# An antibody Fv against a Bacteroidota helix-turn-helix protein

The starting design was an antibody Fv that sat across helices and adjoining loops of its target, a helix-turn-helix protein from Bacteroidota. All structures and outcomes here are computed predictions, untested by experiment. Residues are numbered sequentially along each chain.

Target sequence: MEGRKLRCTQQVAILIRHLRRKKEYSQEYMAAHLDISQNAYSKLETGKIPMTIDRLCEVARILDIAPSDLLAEINADHHL

Starting design: VH: QVQLVQSGAEVKKPGASVKVSCKASGYTFTDYNINWMRQAPGQGLEWMGWIFPLIGNTKYADKFQGRVTFTLDTSISTAYMELSRLRSDDTAVYYCARREIPGHPLDYWGQGTLVTVSS VL: DVVMTQSPLSLPVTLGQPASISCRSSQSFVGKYAQLIFHWYLQKPGQSPQLLIYKTSNRASGVPDRFSGSGSGTDFTLKISRVEAEDVGVYYCMQSLRAPYTFGQGTKLEIK

VH made most of the contacts. Its F52, L54 and I101 covered a largely nonpolar patch formed by target I14, L15, H18 and L19, while its N33, W50, N57 and R99 gathered around target E73. VL reached the target loop from D64 to A66. Each variant was made from the best design so far, the incumbent, and compared with it.

## The first and second VH loops

The first variant changed L to Y at position 54 of VH, where leucine rested against target I14 and H18. Predicted binding was weaker. The complex could not be modelled reliably, though a large aromatic ring may fit this helix surface less well than leucine.

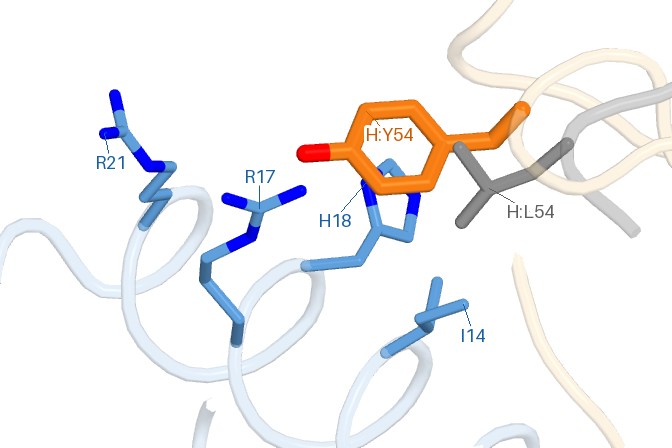
L to Y at VH position 54 near target I14 and H18, with the old side chain gray, the new one orange and target residues blue. These views use one predicted model apiece and draw its polar contacts as dashes; a bond that most other predictions lack is treated as absent in the text.

The next variant combined D to Q at position 31 of VH with Y to M at position 33 of VL. The aspartate touched target H18 and K22, with a backbone hydrogen bond to the former and a salt bridge to the latter; the tyrosine lay along target D64, I65 and A66. The pair ranked lower. Its placement was uncertain, and neither change could be blamed separately.

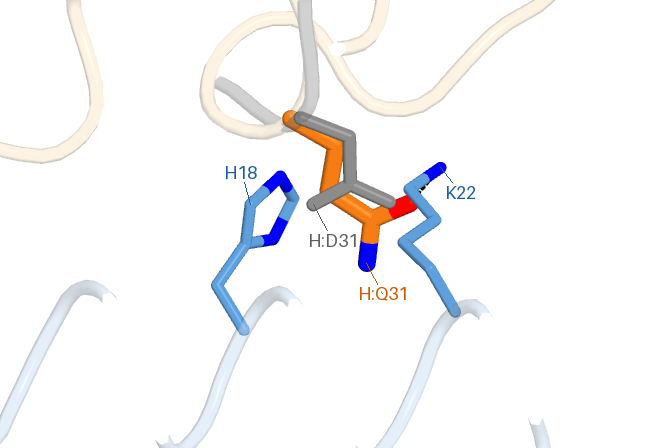
D to Q at VH position 31, beside target H18 and K22.

N to G at position 33 of VH, where asparagine hydrogen-bonded to target E73, was paired with L to Y at position 54 of VH. Predicted binding was reduced, with no dependable structure to inspect. Since the tyrosine was already unfavorable alone, the effect of glycine remained unclear.

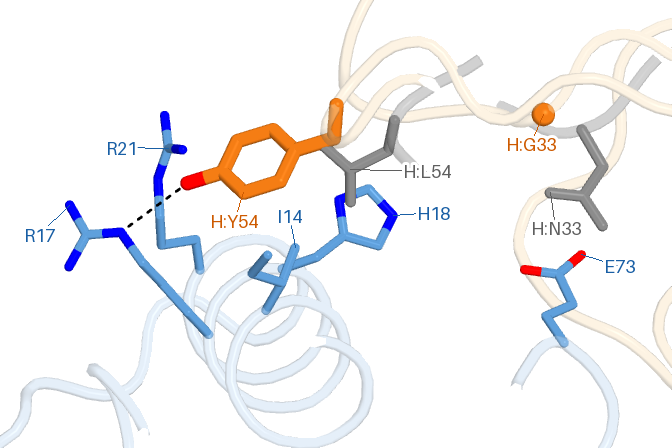
N to G at VH position 33 and L to Y at VH position 54, with target I14, H18 and E73.

Y to L at position 32 of VH replaced a ring that only grazed target K22. The change was expected to reduce affinity. So faint a contact did not explain the result, and the variant's binding geometry was unresolved.

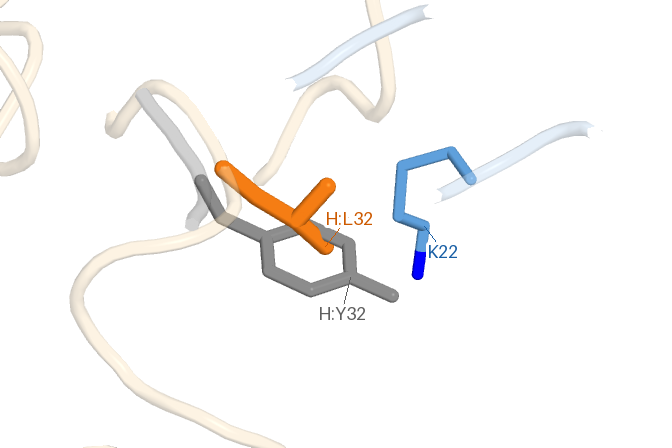
Y to L at VH position 32, next to target K22.

D to T at position 31 of VH altered only the aspartate facing target H18 and K22. It ranked lower, leaving the starting design as the incumbent. No trustworthy arrangement emerged; threonine's lack of charge or its branched shape may have mattered.

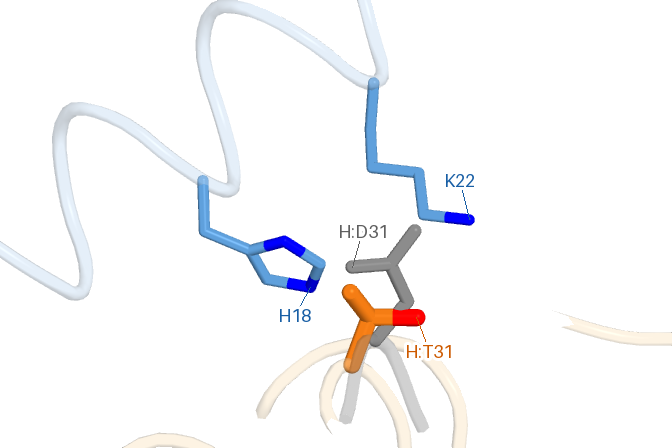
D to T at VH position 31, with target H18 and K22.

## The nonpolar patch and the first VL loop

One variant joined F to L at position 52 of VH with L to R at position 36 of VL. The phenylalanine leaned on target L15, whereas the VL leucine had no lasting target contact. Predicted binding was stronger, and both changes entered the incumbent.

VL R36 formed a salt bridge with target D69, and VH L52 just brushed target E73. The Fv also shifted: VH I101 moved from target L19 to E73, VH P102 reached target L19, and the salt bridges from VH D31 to target K22 and VL K32 to target D64 disappeared. Either change could have favored this new seating.

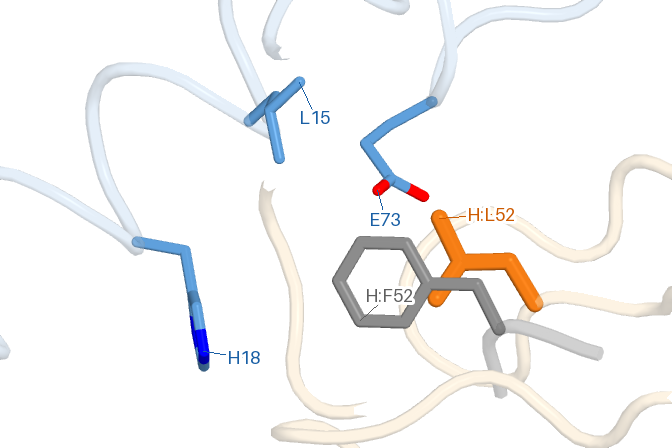
F to L at VH position 52, among target L15, H18 and E73.

L to N at position 54 of VH replaced a leucine that now touched target I14, L15 and H18. Predicted binding was far weaker, and the Fv could not be placed with confidence. Asparagine is close to leucine in size but polar. Together with the tyrosine result, this suggested a need for both nonpolar character and moderate size.

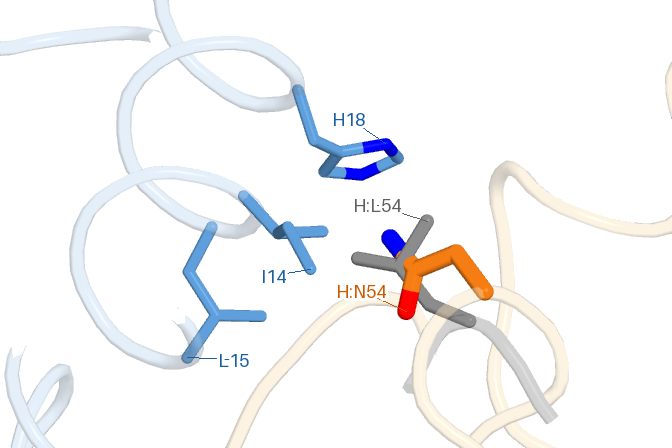
L to N at VH position 54, against target I14, L15 and H18.

R to Q at position 36 of VL exchanged the arginine paired with target D69 for a neutral residue. Predicted binding was essentially unchanged, and the incumbent kept arginine. Glutamine made no persistent contact, while the backbone of VH T58 gained a hydrogen bond to target N75. The salt bridge thus seemed dispensable, hinting that VH L52 had contributed to the earlier gain.

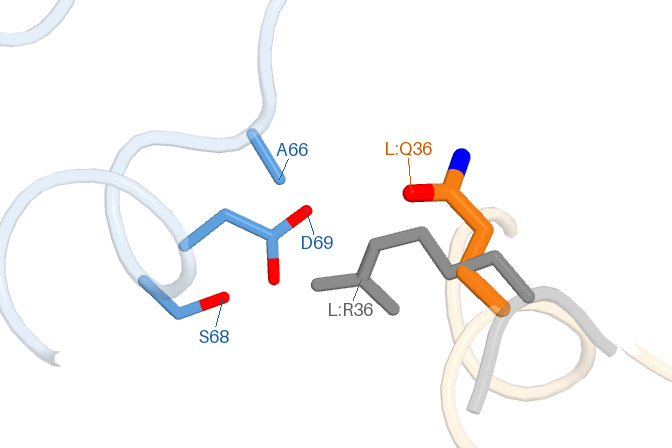
R to Q at VL position 36, near target A66, S68 and D69.

Next came I to K at position 37 of VL, where isoleucine had no regular partner on the target. This variant ranked higher and became the incumbent. The lysine took over the salt bridge to target D69, and VL R36 turned to target D64, pairing with its charge and hydrogen-bonding to its backbone. VL Y33 also gained contact with target I65. Neighboring positive charges probably matched this acidic edge better than arginine alone.

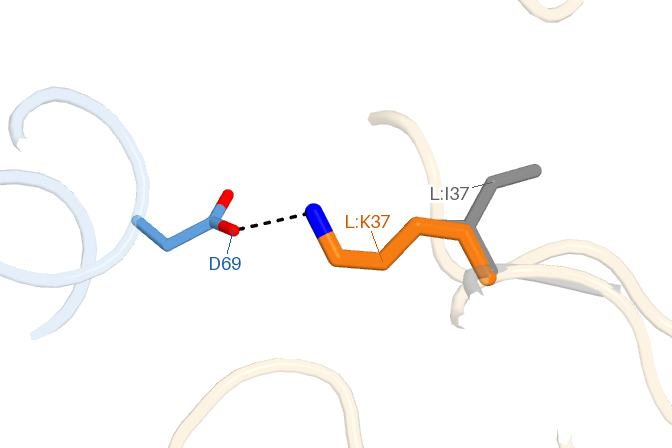
I to K at VL position 37 beside target D69, with the old binder laid onto the new pose.

## VH contacts around target K22 and Q11

E to L at position 100 of VH replaced a glutamate that by then formed a salt bridge with target K22. The variant ranked about level with the incumbent and was not kept. Leucine scarcely reached that lysine, but VH D31 paired with it again, perhaps offsetting both the missing glutamate and some lost packing by VH I101 and P102.

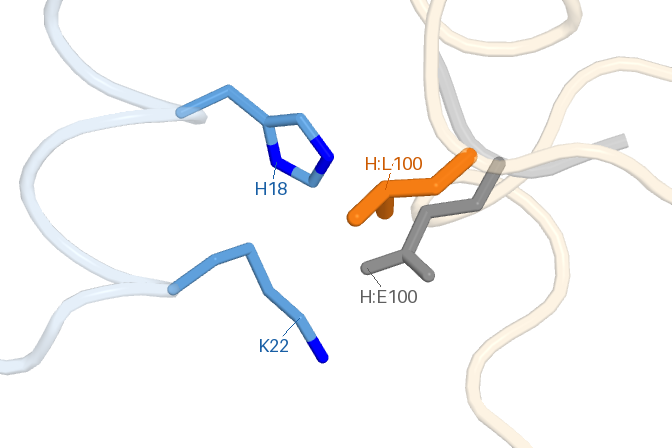
E to L at VH position 100, with target H18 and K22.

I to R at position 55 of VH put a charge where isoleucine lay against target Q11, I14 and L15. Predicted binding was reduced. Arginine hydrogen-bonded to target Q11 and still touched I14, but no longer L15, and VH N57 lost its contacts with target Q11 and N75. The new hydrogen bond apparently did not repay the disturbance around it.

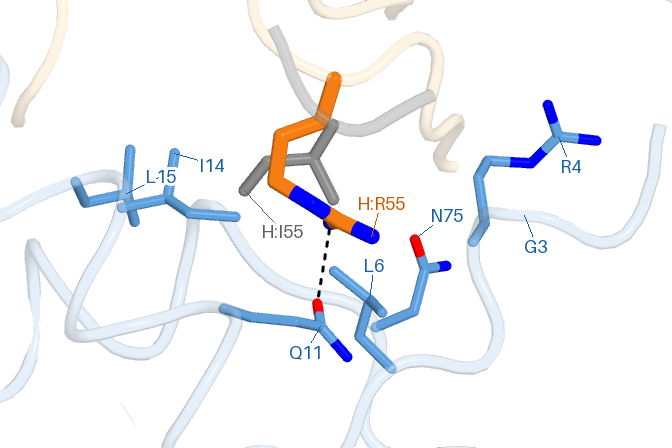
I to R at VH position 55, near target Q11, I14, L15 and N75.

## The third VH loop and target E73

P to A at position 102 of VH altered a residue nestled among target L19, I65 and D69. The change was expected to enhance affinity and was carried forward. Alanine preserved those contacts and added a backbone hydrogen bond to target E73, while VH H104 settled against target D69 and hydrogen-bonded to it. Proline has no backbone NH to donate, so supplying one near a carboxylate was a plausible source of the gain.

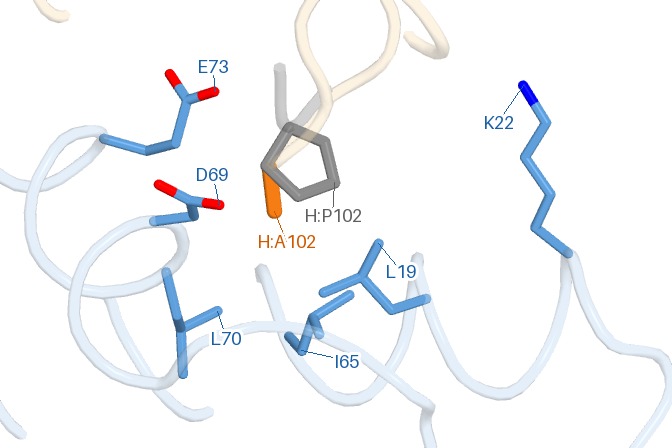
P to A at VH position 102, among target L19, I65, D69 and E73.

A to Y at position 102 of VH then placed a ring in the same site. Predicted binding was weaker. Tyrosine touched target L15, L19, I65 and L70 and hydrogen-bonded to the L15 backbone, but the bond to target E73 vanished, as did the contacts of VH H104 with target D69. Its bulk probably displaced the loop.

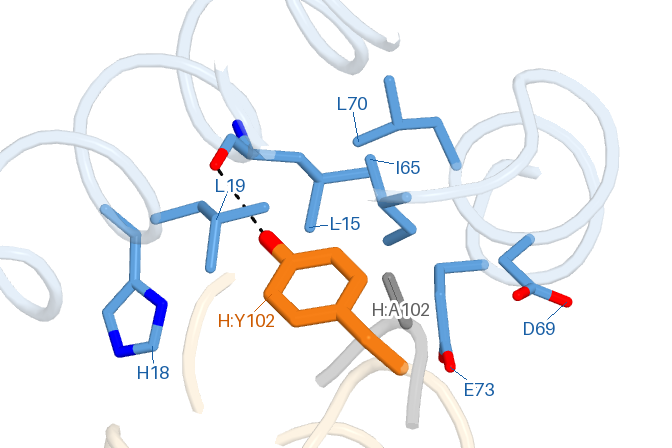
A to Y at VH position 102, with target L15, L19, I65, L70 and E73.

A to R at position 102 of VH exchanged the same alanine for a long, charged residue. This variant ranked far lower. Of alanine's contacts, arginine retained only target L19, and it came close to the positive target K23. Charge repulsion likely compounded a poor fit.

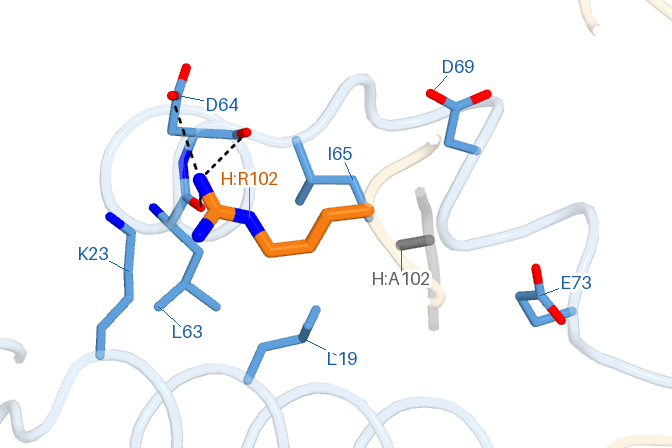
A to R at VH position 102, near target L19, K23, I65 and D69.

Another variant combined D to H at position 31 with I to Y at position 101, both in VH. Both old residues touched target H18, and the isoleucine also met target E73. The pair was expected to reduce affinity. The new rings kept the same partners, although VH H104 let go of target D69. Crowding was possible, but the contacts did not single out either change.

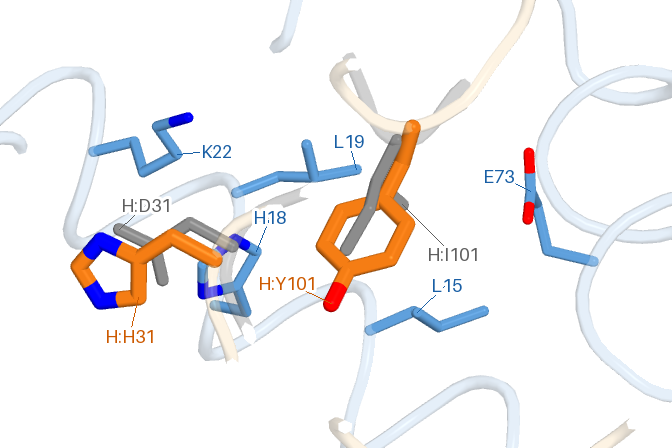
D to H at VH position 31 and I to Y at VH position 101, with target H18 and E73.

N to H at position 33 of VH replaced the asparagine hydrogen-bonded to target E73. Predicted binding was about the same, so the incumbent stayed. Histidine maintained the bond and also rested against that glutamate, which may explain why it was tolerated. VH H104 again lost target D69, suggesting that this contact was not essential.

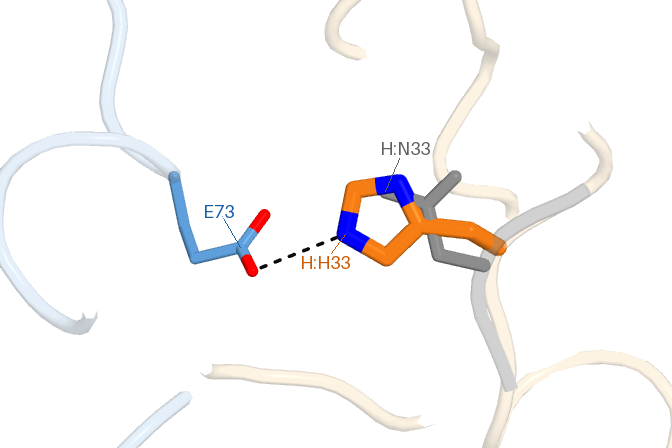
N to H at VH position 33, beside target E73.

## The interface as a whole

The best design ranked far higher than the start. It carried F to L at position 52 and P to A at position 102 in VH, with L to R at position 36 and I to K at position 37 in VL, and its interface was predicted with confidence.

Final design: VH: QVQLVQSGAEVKKPGASVKVSCKASGYTFTDYNINWMRQAPGQGLEWMGWILPLIGNTKYADKFQGRVTFTLDTSISTAYMELSRLRSDDTAVYYCARREIAGHPLDYWGQGTLVTVSS VL: DVVMTQSPLSLPVTLGQPASISCRSSQSFVGKYAQRKFHWYLQKPGQSPQLLIYKTSNRASGVPDRFSGSGSGTDFTLKISRVEAEDVGVYYCMQSLRAPYTFGQGTKLEIK

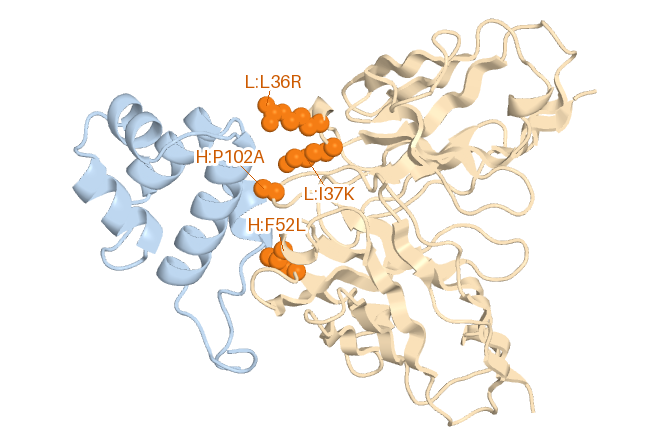
The whole final complex, with the target pale blue, the binder pale orange and side chains that differ from the start as orange spheres.

The predictions favored aliphatic side chains of moderate size along the target helix bearing Q11, I14 and H18, supplied by VH L54 and I55. Around target E73, the favored design offered a hydrogen-bonding residue at VH 33, either asparagine or histidine, supported by a hydrogen bond from VH N57, the charge of VH R99 and packing from VH W50 and I101. At VH 102, a small residue with a free backbone NH ranked highest. The acidic edge at target D64 and D69 suited positive VL residues, most clearly K37, with VL Y33 covering the intervening I65 to P67.

The predictions also favored keeping VH D31 and Y32, and avoiding tyrosine or asparagine at VH 54, arginine at VH 55, and bulky side chains at VH 102, above all a positive one that would approach target K23.